Client: The target is a MoaD/ThiS family protein from Thermoprotei. What chemical problem does its site pose for an antibody Fv?

Consultant: Acidic side chains sit beside a hydrophobic patch, so a binder must cover nonpolar surface while accommodating charge. All structures and binding effects here come from prediction, not measurement.

Client: Numbering runs sequentially along each chain. The target is: MRVCIKFLGNLAELLGSEVCLELSRCSSIAEVMWSLIKEKNVPVVPEHLIFLSGGKSVSPEDSICRFNELYVIRTLQGG

The starting design is: VH: EVQLVESGGGLVQPGGSLRLSCAASGYTFTYGYNHWVRQAPGKGLEWVGYNYPYDDRTNYNEKFKGRFTISSDKSKNTAYLQMNSLRAEDTAVYYCSRGYYRGKMKYWGQGTLVTVSS VL: DIQMTQSPSSLSASVGDRVTITCRASQAIDDALAWYQQKPGKAPKLLIYSADNLATGVPSRFSGSGSGTDFTLTISSLQPEDFATYYCQEYISTPYTFGQGTKVEIK

The predicted pose of the binder on its target:
């Protein structure tokens, strides 16, 4: 299963503007993102990531497969 | 979808102990803050504390420190509130609540009643 | 510790009314403020976070404003399902504290 994630701002500088992944199961957005951040050794804390789809904030605990388009931004305050 | 179910409430005598459980559904348990919030009958909300399973951090309202212990078991997706030396003033509905973001309590259980009475 | 003071403690209103509830923090909390709705016998429900951001699934008649120490929750046109108790909560630092609550009753 293929999902593509778009990064904005500082995250785009660290991860690139888009990363596509082959997933064996529909994990939560948070589980996928935290695995990616650990794999790429990116220095962010989990609570600083904000997830957007269709111009609206979405829950990090939702299945990543529920969204056709997912954007991720980083804030120092969290979401 | 995240669901939180509290259990373990009931009637206990002053000086007694009780352990509350909060079973969570979902694979994000490690990355969410587990809060306990209580509400005495007819009263407002009072934050008890949190734990953060990601790094095992805890933080307590000082009022409860030493009597109440918050913990979790990642393998069971369950948070716990251990209450010792209970007093009549601890009578309340105890809610577990959860948020990915610190201090923001997005998901709540329906609460479990603890009654401390002789 | 930060004290959160809500005003009024209760109010009576009719369907369609504009309702305003205020919350004051004893010290500056930037925009780290949430509003919750609680109906009798139910858990609180998050309405607003970061002072003015509507939580997912919350009707647009709810809005929040303020920063620093003074905050407002507004319901632009009160609906039958909006009769409840409303709490503000700061989350700038532990211990997290709630306001005393504002009960909104049917007139």
């Amino acid at each position: 299963m293929r999902v593509c994630i778009k990064f904005l701002g500082n995250l785009a500088e660290l991860l690139g503007s888009e990363v596509c992944l082959e997933l064996s199961r529909c994990s939560s957005i948070a589980e996928v993102m935290w695995s990616l951040i650990k794999e790429k050794n990116v220095p962010v804390v989990p609570e600083h990531l904000i997830f957007l789809s269709g111009g609206k904030s979405v829950s990090p605990e939702d299945s990543i497969c529920r969204f056709n388009e997912l954007y991720v931004i980083r804030t120092l305050q969290g979401g | 979808e995240v669901q939180l179910v509290e259990s373990g409430g009931g009637l206990v005598q002053p000086g007694g102990s009780l352990r509350l459980s909060c079973a969570a559904s979902g694979y994000t348990f490690t990355y969410g803050y587990n809060h306990w919030v209580r509400q005495a009958p007819g009263k407002g909300l009072e934050w008890v504390g949190y734990n953060y399973p990601y790094d095992d951090r805890t933080n307590y309202n000082e009022k409860f420190k030493g009597r109440f212990t918050i913990s979790s078991d990642k393998s069971k997706n369950t948070a716990y509130l251990q209450m010792n030396s209970l007093r009549a003033e601890d009578t309340a509905v105890y809610y577990c609540s959860r948020g990915y973001y610190r201090g923001k309590m997005k998901y709540w259980g329906q609460g479990t009643l603890v009654t401390v009475s002789s | 510790d930060i004290q959160m003071t809500q005003s009024p403690s209760s109010l009576s209103a009719s369907v369609g009314d504009r309702v305003t509830i205020t919350c004051r923090a004893s010290q500056a909390i930037d925009d780290a403020l949430a509003w919750y709705q609680q109906k009798p016998g139910k858990a609180p429900k998050l309405l607003i976070y970061s002072a003015d951001n509507l939580a997912t699934g919350v009707p647009s008649r709810f809005s929040g404003s303020g920063s620093g120490t003074d905050f407002t929750l507004t319901i632009s046109s009160l609906q039958p399902e909006d009769f409840a108790t409303y709490y503000c909560q700061e989350y700038i630092s532990t211990p997290y504290t709630f306001g005393q609550g504002t009960k909104v009753e049917i007139k």

The first trial is VH Y100F/Y101W, in CDR-H3. What is the predicted effect on binding?

Consultant: Decline, and a large one. Y100 lies against target A30, P46, E47 and P60 and hydrogen-bonds to the P46 backbone, while Y101 bonds to the target's L49 backbone. The variant cannot be placed reliably. Losing the hydroxyls or adding bulk may be responsible, but the substitutions are not separated.

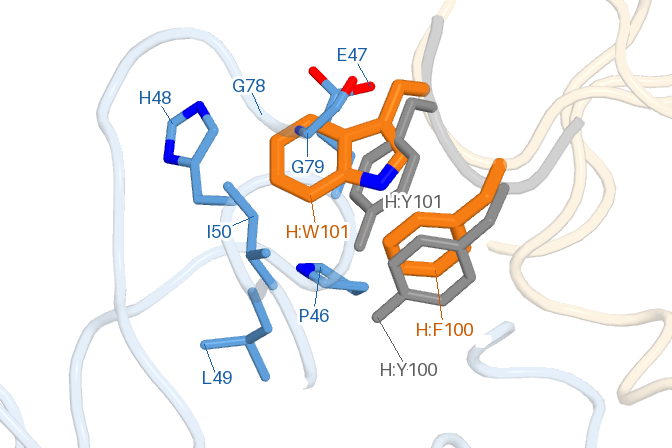
VH Y100F/Y101W overlaid on the earlier pose near target P46, E47 and L49, with old side chains gray, new ones orange and target residues blue. These views use one predicted model apiece and draw its polar contacts as dashes; only those that persist from model to model count as bonds in the text.

Client: Is VH Y33T, in CDR-H1, likely to hurt the interaction?

Consultant: Yes, it likely hurts badly. Y33 rests against target E47 and hydrogen-bonds to it. With threonine no dependable pose emerges, perhaps because it is too short to replace the ring.

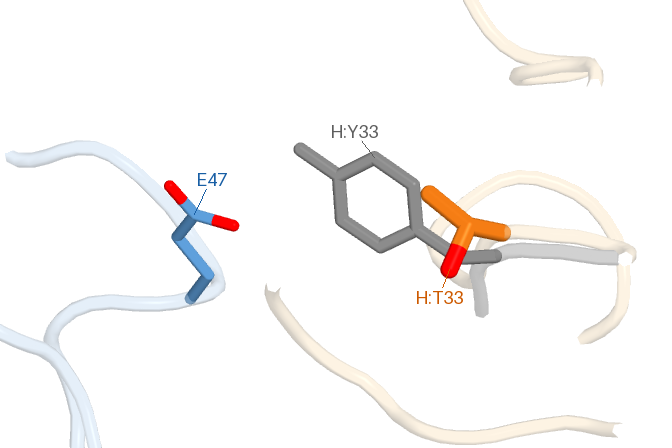
VH Y33T overlaid on the earlier pose beside target E47.

Client: Is VH Y54S, in CDR-H2, tolerated?

Consultant: No, predicted affinity is lost. Y54 covers target W34 and P46. The variant's placement is uncertain, but serine presumably offers that patch too little nonpolar surface.

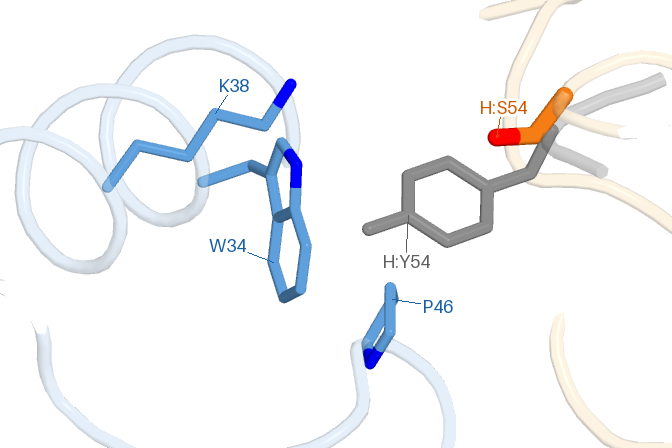
VH Y54S overlaid on the earlier pose near target W34 and P46.

Client: Give me a word for the framework substitution VL Y49I.

Consultant: Decline, in modelled binding. Y49 has no lasting contact with the target and the variant has no trustworthy pose, so contacts do not explain this.

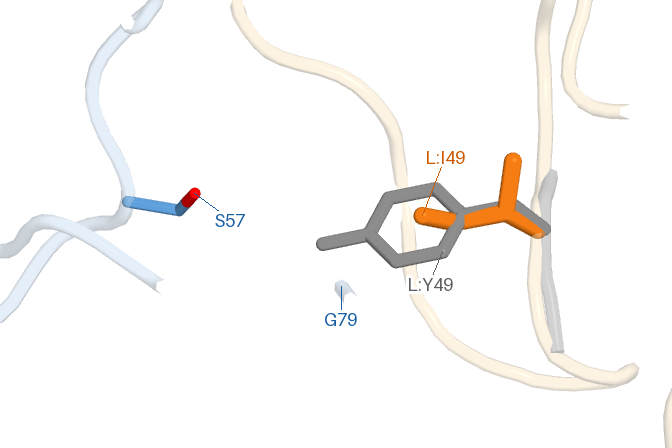
VL Y49I overlaid on the earlier pose near target S57 and G79.

Client: Would VH Y52L/K104E hurt?

Consultant: Yes, a severe loss is expected, with no settled pose. Y52 in CDR-H2 only grazes target P46, while K104 in CDR-H3 hydrogen-bonds to the backbone of G79, the target's last residue. Glutamate cannot ordinarily donate that bond, though Y52L may share the blame.

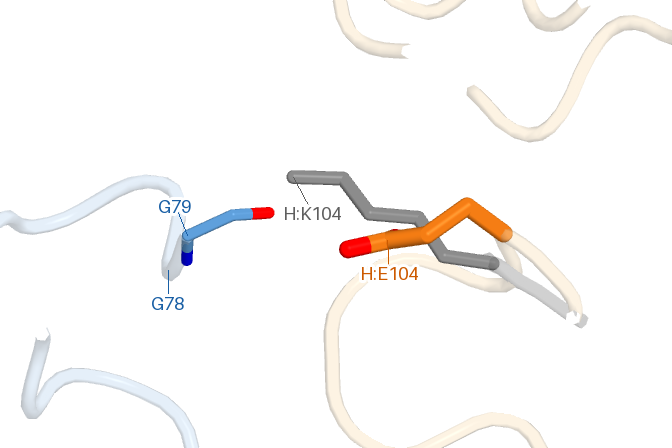
VH K104E overlaid on the earlier pose near target G78 and G79.

Client: Is VH Y33F/Y54F tolerated?

Consultant: Yes, and predicted affinity even improves, making this the working design. F33 stays against target E47 without the hydrogen bond, and F54 shifts from target W34 and P46 to V45 and P46. VH Y52 gains a bond to the E47 backbone, and VH R57 a salt bridge to its side chain. The rings seem to matter more than their hydroxyls, although neither substitution earns the credit alone.

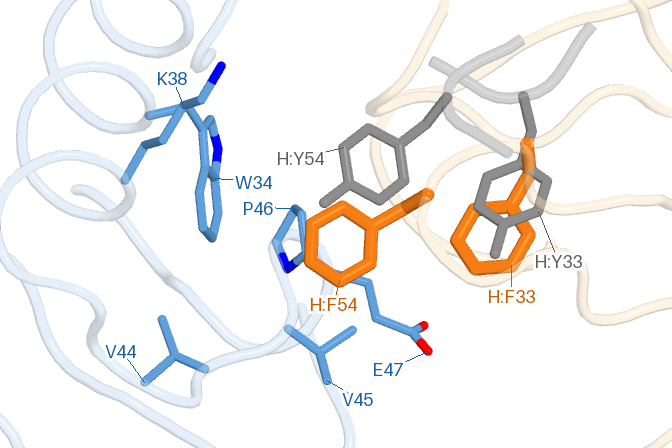
VH Y33F/Y54F near target W34, V45, P46 and E47.

Client: A verdict on VH R102V, in CDR-H3?

Consultant: Decline, computed to be steep. R102 forms a salt bridge with target E47, which valine hardly reaches. VH Y100 gains contact with E47, but VH Y52 loses its bond to that backbone. The arginine's charge and length probably both count.

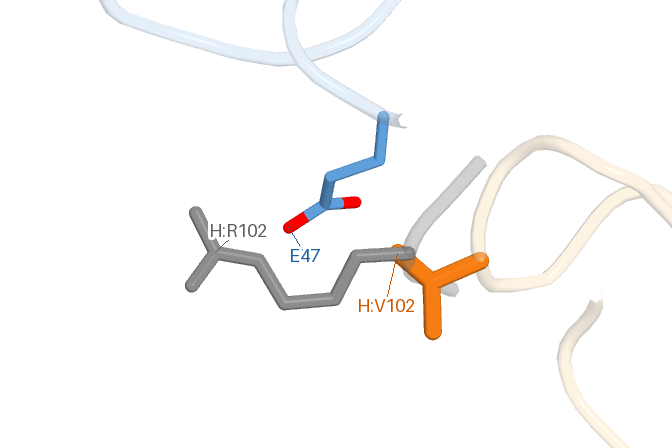
VH R102V beside target E47.

Client: Is VH Y31F/R102Y likely to hurt?

Consultant: Yes, it likely hurts a great deal, and no reliable pose results. Y31 in CDR-H1 touches target W34 and P46, and R102 pairs with target E47. Removing that positive charge could be enough, so Y31F cannot be judged separately.

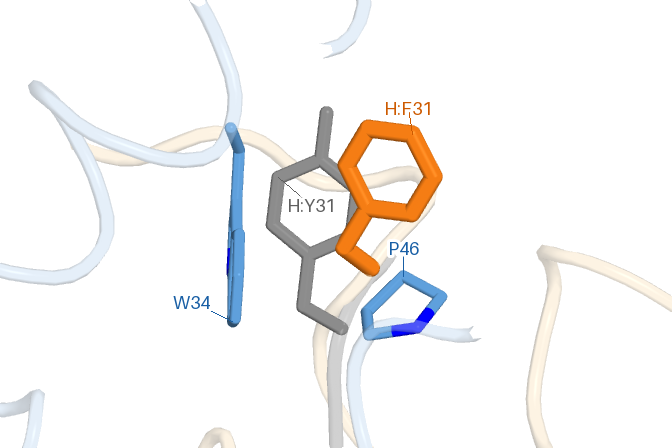
VH Y31F near target W34 and P46.

Client: Is VH Y31I/Y107L tolerated?

Consultant: Yes, and modelled affinity rises sharply, so it becomes the working design. I31 keeps target W34 and P46 and adds A30, plausibly a good fit for a branched hydrophobe. In CDR-H3, L107 gives up the tyrosine's hydrogen bond and contact with target E61, which VH Y27 also leaves. Meanwhile the VH Y100 backbone bonds to E61, VH T30 meets W34, and VL T56 bonds to target D62. Either substitution could drive this rearrangement.

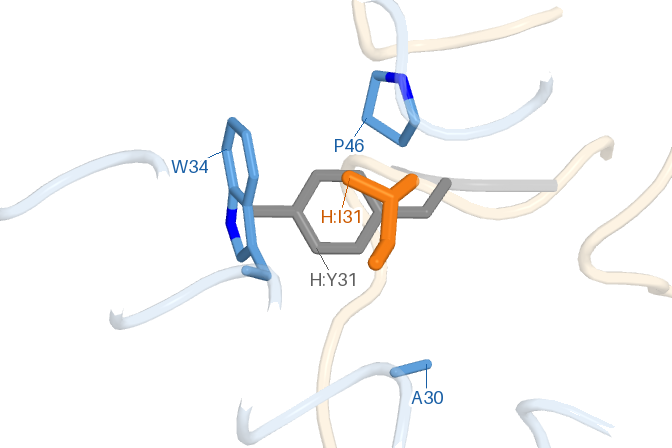
VH Y31I near target A30, W34 and P46.

Client: And, VH Y27H, in CDR-H1?

Consultant: Improvement, as predicted, and it joins the working design. Histidine touches target E31 just as tyrosine does, while VH T28 gains contact with target A30. The smaller ring may let the loop settle closer.

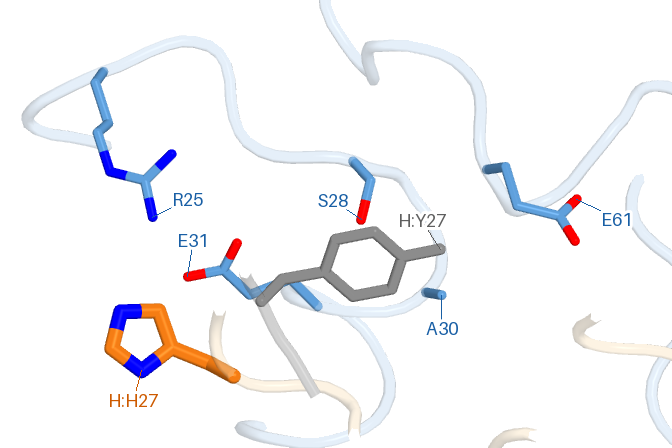
VH Y27H near target A30, E31 and E61.

Client: Would VH I31K with VL T56N hurt?

Consultant: Yes, predicted binding falls a long way, and the pose is unresolved. I31 sits on target A30, W34 and P46, an unpromising place for a charge. T56 in CDR-L2 hydrogen-bonds to target D62 and R66, which asparagine may not reproduce. Either could be responsible.

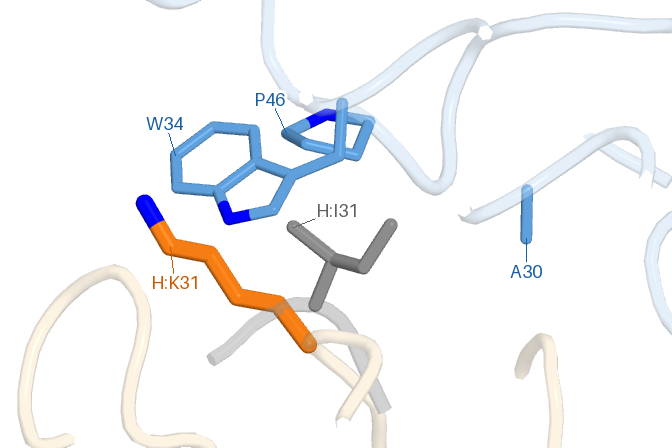
VH I31K overlaid on the earlier pose near target A30, W34 and P46.

Client: Is VH R102E tolerated?

Consultant: No, much predicted affinity is lost. R102 now only brushes target E47, but glutamate puts a like charge close to it, suggesting repulsion. Although VH Y100 picks up E47, VH H27 loses target E31, VH T28 loses A30, and VL T56 loses its bond to R66.

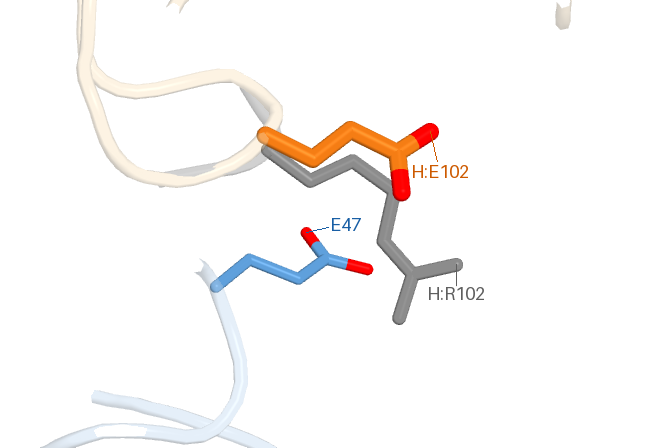
VH R102E beside target E47.

Client: What is the consequence of VH T28W/F33H?

Consultant: None, or nearly none, in computed binding, so the working design stays. W28 keeps the threonine's contacts with target A30 and E31 and adds E61. H33 stays against target E47 and adds a hydrogen bond. VH H27 bonds to target R25, while VL T56 lets go of R66. The gains and costs may cancel.

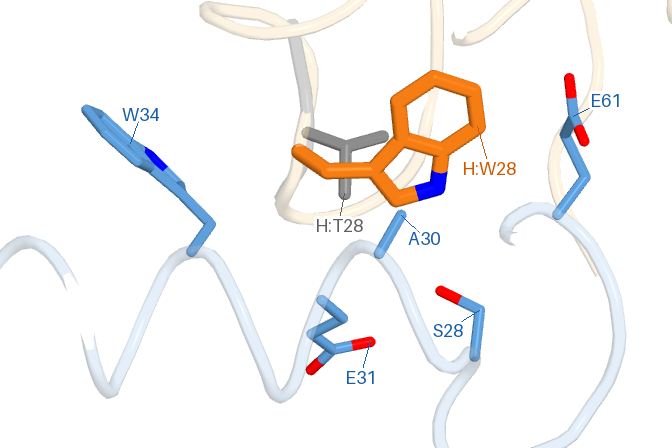
VH T28W near target A30, E31 and E61.

Client: Is VH R57I, in CDR-H2, likely to hurt?

Consultant: Yes, it likely hurts substantially. The salt bridge to target E47 disappears, and isoleucine finds no stable contact. VH Y52 also loses its hold on E47, and VH H27 on E31, so the arginine appears to anchor more than its own contact.

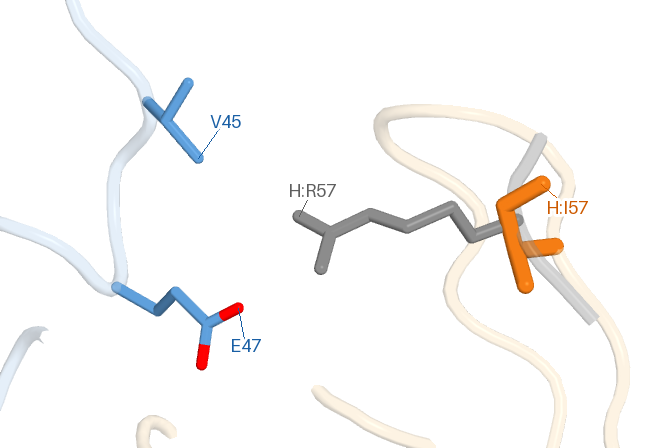
VH R57I near target V45 and E47.

Client: Is VH R57W/Y100R tolerated?

Consultant: No, predicted affinity drops heavily, with no credible pose. Tryptophan cannot supply R57's salt bridge to target E47. Y100 nestles among target A30, P46, F51 and P60, bonding to the P46 backbone and, through its own backbone, to E61. Arginine probably suits those nonpolar neighbours poorly, but losing R57 could suffice.

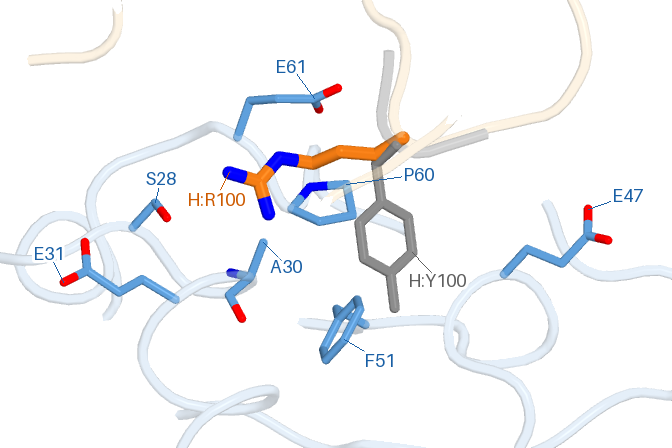
VH Y100R overlaid on the earlier pose near target A30, F51, P60 and E61.

Client: Which design is best overall?

Consultant: The one carrying VH Y27H/Y31I/Y33F/Y54F/Y107L, with VL unchanged. It is predicted to bind far better than the start, with a confidently modelled interface. Its sequence is: VH: EVQLVESGGGLVQPGGSLRLSCAASGHTFTIGFNHWVRQAPGKGLEWVGYNYPFDDRTNYNEKFKGRFTISSDKSKNTAYLQMNSLRAEDTAVYYCSRGYYRGKMKLWGQGTLVTVSS VL: DIQMTQSPSSLSASVGDRVTITCRASQAIDDALAWYQQKPGKAPKLLIYSADNLATGVPSRFSGSGSGTDFTLTISSLQPEDFATYYCQEYISTPYTFGQGTKVEIK

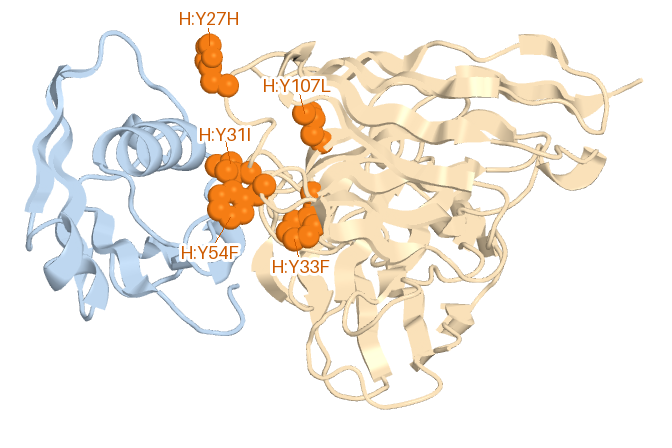
The final complex, with the target pale blue, the binder pale orange and side chains that differ from the start as orange spheres.

Client: What does this target want from a binder?

Consultant: The predictions favor nonpolar cover for target A30, W34, V45 and P46, supplied here by VH I31 and F54. Around target E47 they favor a ring at VH 33, tyrosine at VH 52 and arginine at VH 57. They also favor keeping VH R102, despite its faded direct contact, and histidine at VH 27 beside target E31.

VH Y100, Y101 and K104 bond to the target's backbone, and VL T56 to its D62 and R66. These look worth keeping, though like VH Y52 they change only in paired substitutions. The predictions argue against small polar replacements for the rings at VH 33 and 54, an acid near E47, and assuming that a residue without target contacts, such as VL Y49, is free to change.